The site on this YbjN domain-containing protein from Acinetobacter poses a problem of mixed chemistry. Across its strands, helices and loops, aromatic and aliphatic side chains lie among charged ones, so a binder must cover nonpolar surface without leaving buried charges unpaired. The binder here is a nanobody, numbered sequentially along its chain, and every substitution is made in it. All structures and binding outcomes that follow are computed, and none is measured.

Target sequence: MLYDEQQVNLTALVNVLKNAFFNVSDIEEDRFRVIVDEFPIFIKFDTEKKRIQLSSLDRVKEHTPSLYLELLEAVNTSNRSLINVHSSVEMYEGFIFLHVEQDISYSKGLIIEQFVELLRLFDKITVAVYRSYIEPVINKN

Starting nanobody: QVQLQESGGGLVQAGGSLRLSCAASGSNANPNSMGWYRQAPGKQREFVAISARFGTDYAGSVKGRFTISRDNAKNTVYLQMNSLEPEDTAVYYCNVGLGYVQYWGQGTQVTVSA

Initially, the nanobody's CDR2 loop pairs Arg53 with target Asp58 and Asp123, and rests Phe54 on target Thr126, Val127 and Tyr130. In CDR1, Asn30 and Asn32 hydrogen-bond to the target's backbone, while Tyr100 in CDR3 lies against target Leu57 and Tyr92. This design is the running best at the outset.

The first candidate changes asparagine 30 to lysine and arginine 53 to asparagine, and is predicted to bind far worse. No reliable pose emerges. Asparagine cannot reproduce the salt bridges of Arg53, though losing the hydrogen bond from Asn30 to the backbone of target Glu38 may also matter.

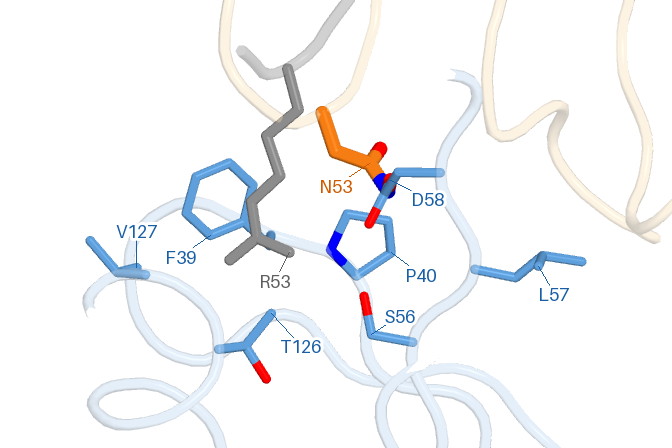
Arginine 53 to asparagine near target Phe39, Ser56 and Asp58, with the old side chain gray, the new one orange and target residues blue. Dashes in these pictures mark polar contacts in a single prediction; the text follows the consensus of the predictions, so the two can differ.

Changing alanine 29 to isoleucine and glutamine 102 to arginine leaves the prediction about level. Ile29 only grazes target Arg33. Arg102 in CDR3 gains a salt bridge to target Glu93, and binder Asn32 a hydrogen bond to target Asp58, without evident benefit. Neither substitution is kept.

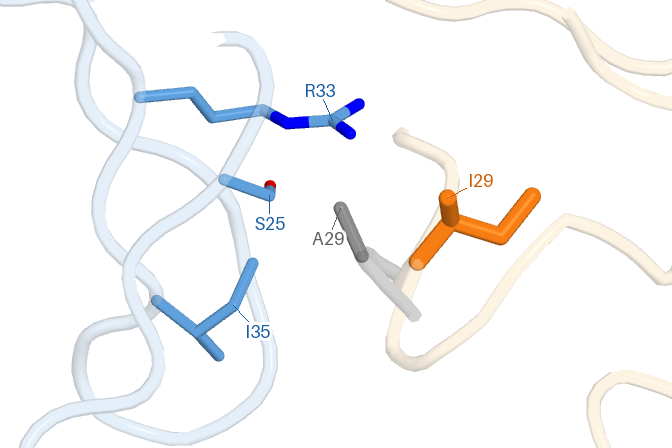
Alanine 29 to isoleucine beside target Ser25, Arg33 and Ile35.

With serine 27 to tyrosine, asparagine 28 to aspartate and arginine 53 to glutamine, the predicted effect is strongly negative, and the pose is uncertain. The two CDR1 positions made only glancing contact, which directs suspicion at the uncharged Gln53.

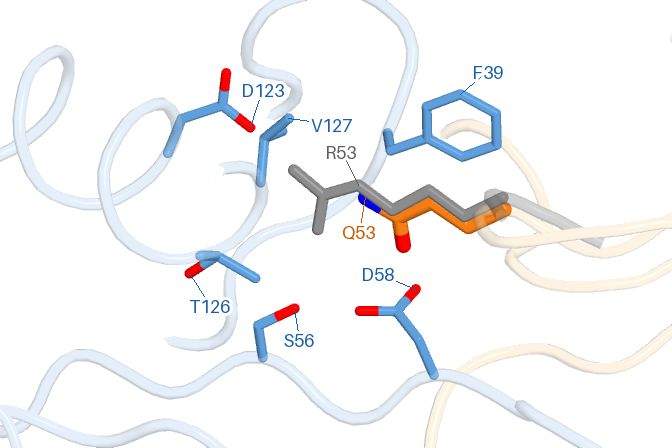
Arginine 53 to glutamine, laid onto the earlier design's pose, near target Asp58 and Asp123.

Asparagine 28 to histidine with arginine 53 to methionine comes out far behind in the prediction, without a dependable placement. Methionine is long and could in principle cover target Phe39, but it offers the nearby aspartates no countercharge.

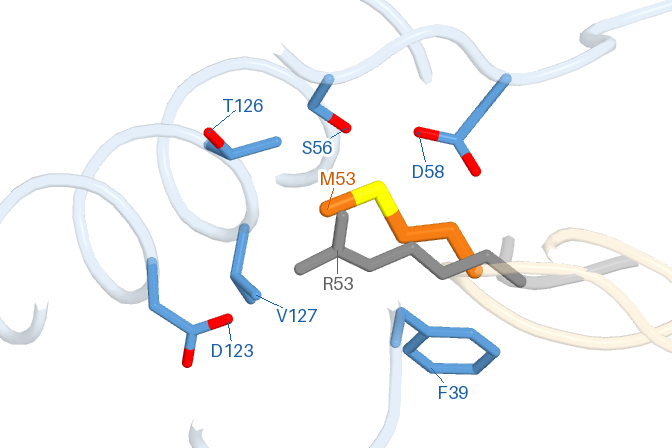
Arginine 53 to methionine among target Phe39, Asp58 and Asp123.

A candidate carrying asparagine 28 to tyrosine and arginine 53 to threonine is also predicted to bind far worse, and finds no convincing pose. Threonine lacks both the reach and the charge of arginine. The accompanying substitutions vary, so the repeated loss of Arg53 is the likeliest common cause.

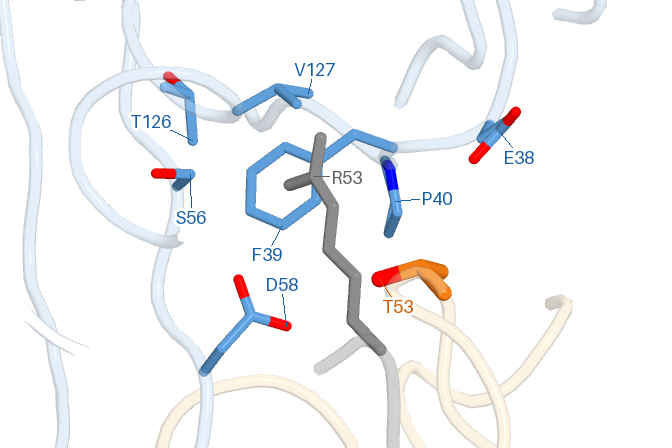
Arginine 53 to threonine near target Phe39, Ser56 and Asp58.

For phenylalanine 54 to leucine and tyrosine 100 to glycine, the predicted effect is sharply negative. The pose becomes unreliable even with Arg53 present. One ring had covered the target's helical patch, and the other had met target Leu57 and Tyr92 while hydrogen-bonding to Glu90. Their contributions cannot be separated here.

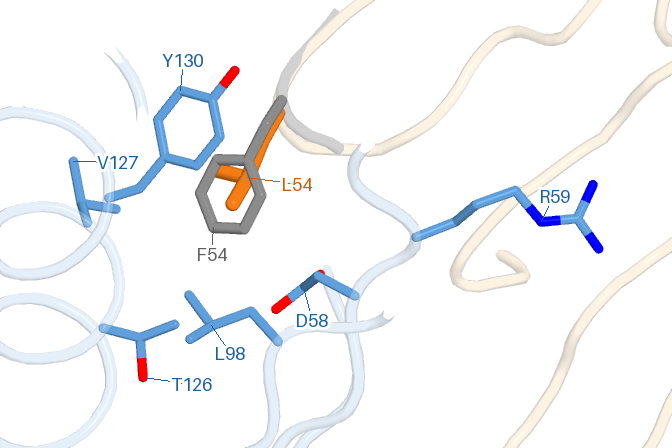
Phenylalanine 54 to leucine beside target Thr126, Val127 and Tyr130.

Asparagine 32 to arginine with glutamine 102 to leucine is predicted to bind worse. Leu102 reaches target Phe97, while Arg32 trades the hydrogen bond to the backbone of target Leu57 for one to Pro40 and pairs with Asp58. Binder Arg53 loses its hold on target Asp58 and Ser56, suggesting that the two arginines compete.

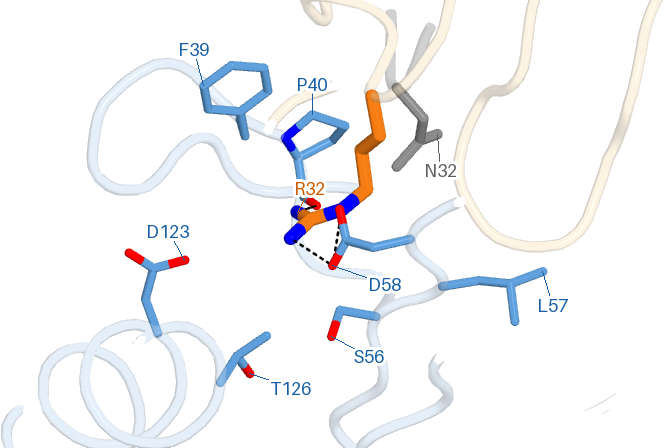
Arginine replacing asparagine 32 near target Pro40, Leu57 and Asp58.

Proline 31 to glutamine, asparagine 32 to leucine and arginine 53 to proline together fall far behind in the prediction, with no trustworthy pose. Leucine cannot supply the side-chain hydrogen bond of Asn32, while proline removes the charge at 53 and constrains CDR2. The starting design remains the running best.

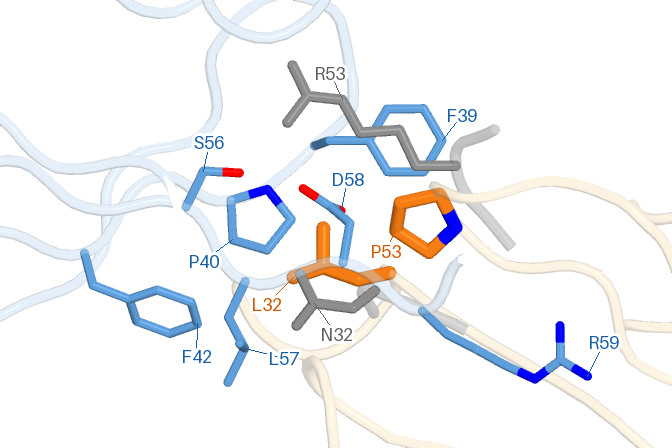
Arginine 53 to proline and asparagine 32 to leucine, laid onto the earlier design's pose, near target Pro40, Leu57 and Asp58.

Tyrosine 100 to arginine with glutamine 102 to phenylalanine comes out ahead in the prediction. Arg100 retains the packing on target Leu57 and Tyr92, adds a hydrogen bond to Tyr92, and turns the link to Glu90 into a salt bridge. Phe102 lies against target Glu93 and Phe97, where glutamine only brushed Glu93. Either could account for the gain, and both enter the running best.

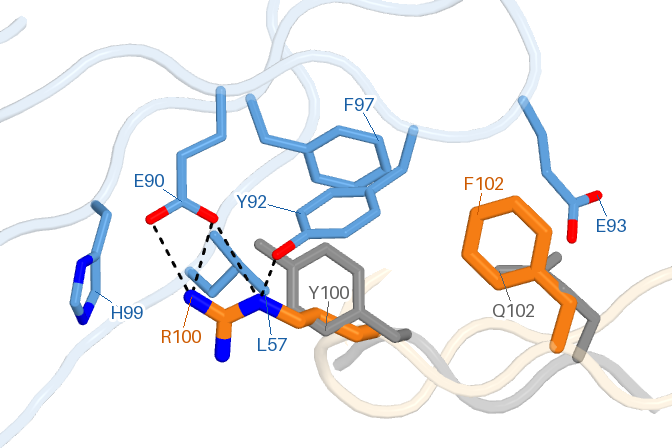
Tyrosine 100 to arginine and glutamine 102 to phenylalanine, with target Glu90, Tyr92, Glu93 and Phe97.

Proline 31 to aspartate with glycine 99 to phenylalanine has a roughly neutral predicted effect. Asp31 pairs with target Arg33, and Phe99 fills space against target Phe42, Ser55 and Leu57. These gains may be offset as binder Arg100 leaves target Leu57 and framework Asn72 releases target Glu38. The pair is not retained.

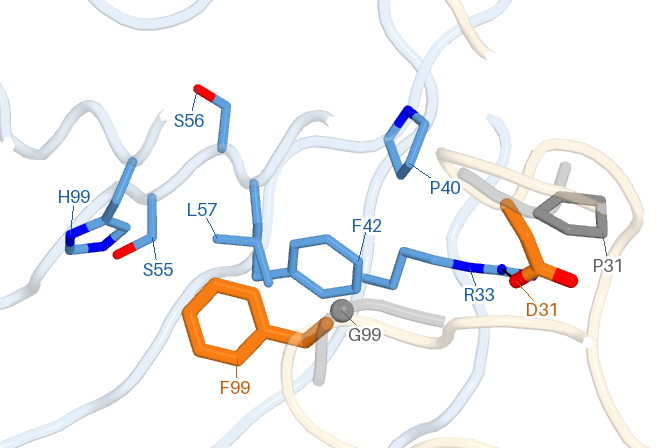
Glycine 99 to phenylalanine and proline 31 to aspartate, near target Arg33, Phe42, Ser55 and Leu57.

Asparagine 30 to arginine, made alone, is predicted to bind worse. Arginine forms a salt bridge with target Glu38 but gives up the hydrogen bond to its backbone and the packing on Ile35. In this setting, the charge pair apparently does not repay the lost fit.

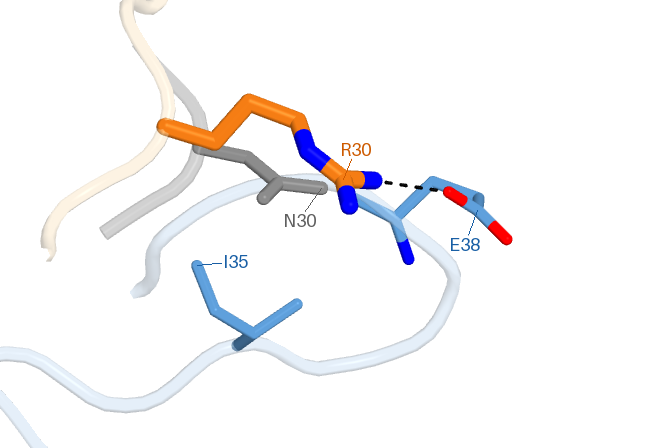
Asparagine 30 to arginine beside target Ile35 and Glu38.

The predicted effect of arginine 53 to lysine, phenylalanine 54 to leucine and glycine 99 to aspartate is negative. A pose survives, perhaps because Lys53 still pairs with target Asp123, although the salt bridge to Asp58 and hydrogen bond to Ser56 disappear. Leu54 loses target Val127, and Asp99 puts a charge against nonpolar target Phe42. Binder Asp57 also approaches the like-charged target Glu62, so no single cause stands out.

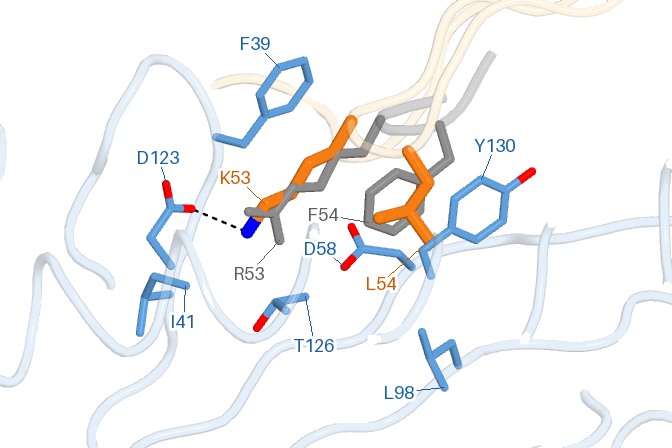
Arginine 53 to lysine and phenylalanine 54 to leucine, near target Asp58, Asp123 and Tyr130.

With glycine 97 to glutamine, the nanobody is predicted to bind better. Glycine made no lasting contact, whereas glutamine hydrogen-bonds to the backbone of target Leu57 and lies against target Phe97. Binder Arg100 exchanges its packing on target Leu57 and Tyr92 for a hydrogen bond to His99. An amide seems well suited to reaching a backbone group beside a ring, and Gln97 joins the running best.

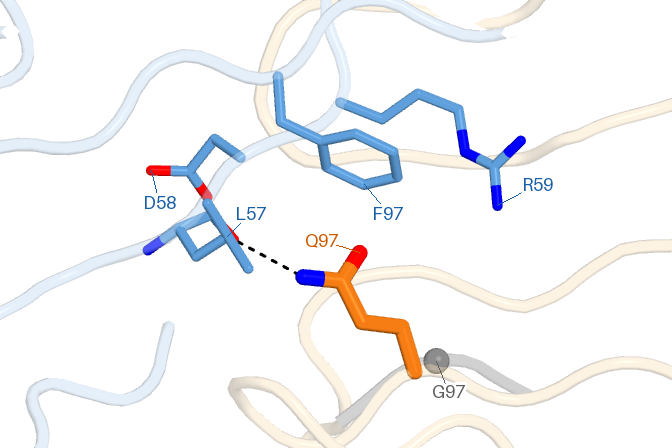
Glycine 97 to glutamine near target Leu57 and Phe97.

Asparagine 30 to arginine, leucine 98 to asparagine and glycine 99 to tyrosine together have a positive predicted effect. Arg30 now pairs with target Glu38 while preserving contact with Ile35 and making a backbone hydrogen bond to Arg33. Asn98 hydrogen-bonds to target Asp26 and meets Phe42, which leucine scarcely reached. Tyr99 covers the same target residues as phenylalanine did, adding hydrogen bonds to Ser55 and His99. Since Arg30 alone was unfavorable earlier, the gain may come from CDR3 or depend on the combination. All three are carried forward.

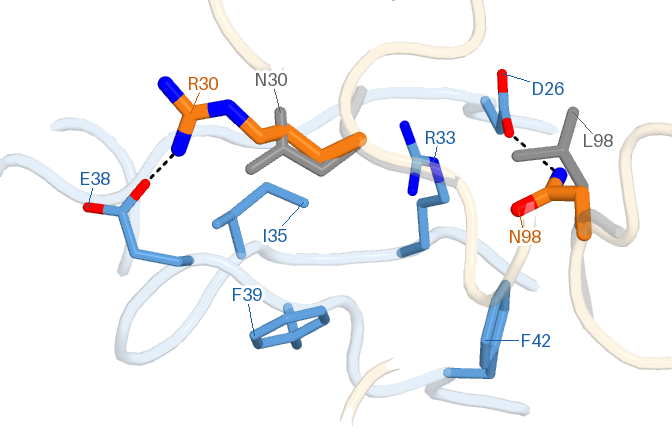
Asparagine 30 to arginine and leucine 98 to asparagine, with target Asp26, Ile35, Glu38 and Phe42.

Asparagine 32 to serine with glutamine 97 to phenylalanine comes out far behind in the prediction. Both hydrogen bonds from these positions to the backbone of target Leu57 vanish. The new ring packs against target Leu57, Tyr92 and Phe97, but Ser32 shifts from target Phe42 to Pro40, and binder Tyr99 loses target Ser55.

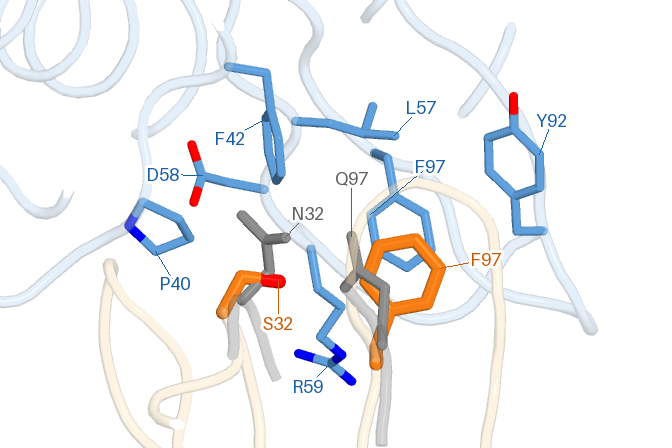
Asparagine 32 to serine and glutamine 97 to phenylalanine around target Pro40, Leu57 and Phe97.

Glutamine 97 to phenylalanine by itself is predicted to bind worse. The ring again gains packing at the expense of the backbone hydrogen bond, and binder Tyr99 loses its bonds to target Ser55 and His99, perhaps through crowding. The decline is smaller than with Ser32 present, which suggests that Asn32 makes its own contribution.

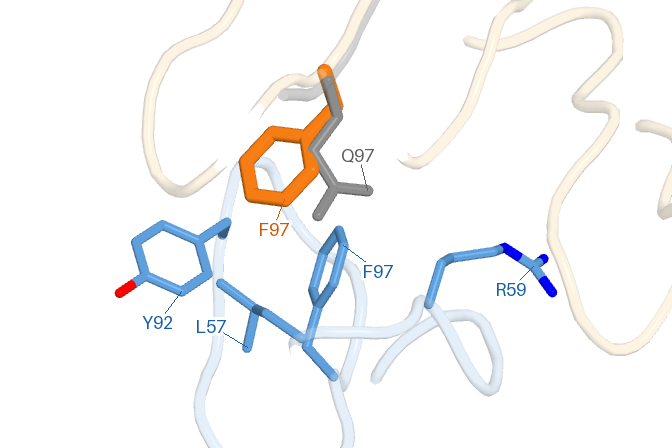
Glutamine 97 to phenylalanine among target Leu57, Tyr92 and Phe97.

The best design overall therefore carries Arg30, Gln97, Asn98, Tyr99, Arg100 and Phe102. It has a confidently modelled interface and is predicted to bind far better than the starting nanobody.

Final nanobody: QVQLQESGGGLVQAGGSLRLSCAASGSNARPNSMGWYRQAPGKQREFVAISARFGTDYAGSVKGRFTISRDNAKNTVYLQMNSLEPEDTAVYYCNVQNYRVFYWGQGTQVTVSA

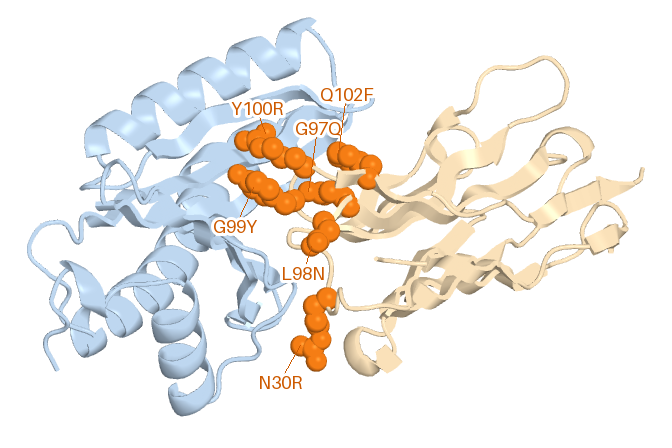
The whole final complex, with the target pale blue, the binder pale orange and side chains that differ from the start as orange spheres.

For this target, the predictions favor a long, positive side chain at binder position 53, preferably arginine, facing target Asp58 and Asp123, with phenylalanine retained at 54 against the helical patch. They favor amides at binder positions 32 and 97, both bonding to the backbone of target Leu57. In CDR3, the favored combination sets asparagine at 98 near target Asp26, tyrosine at 99 against target Phe42, Ser55 and His99, arginine at 100 opposite target Glu90, and an aromatic ring at 102 on target Tyr92 and Phe97. Arginine at binder position 30 has support only in combination. The predictions disfavor an uncharged residue at 53, a competing arginine at 32, and added packing or salt bridges that cost existing hydrogen bonds to the target's backbone.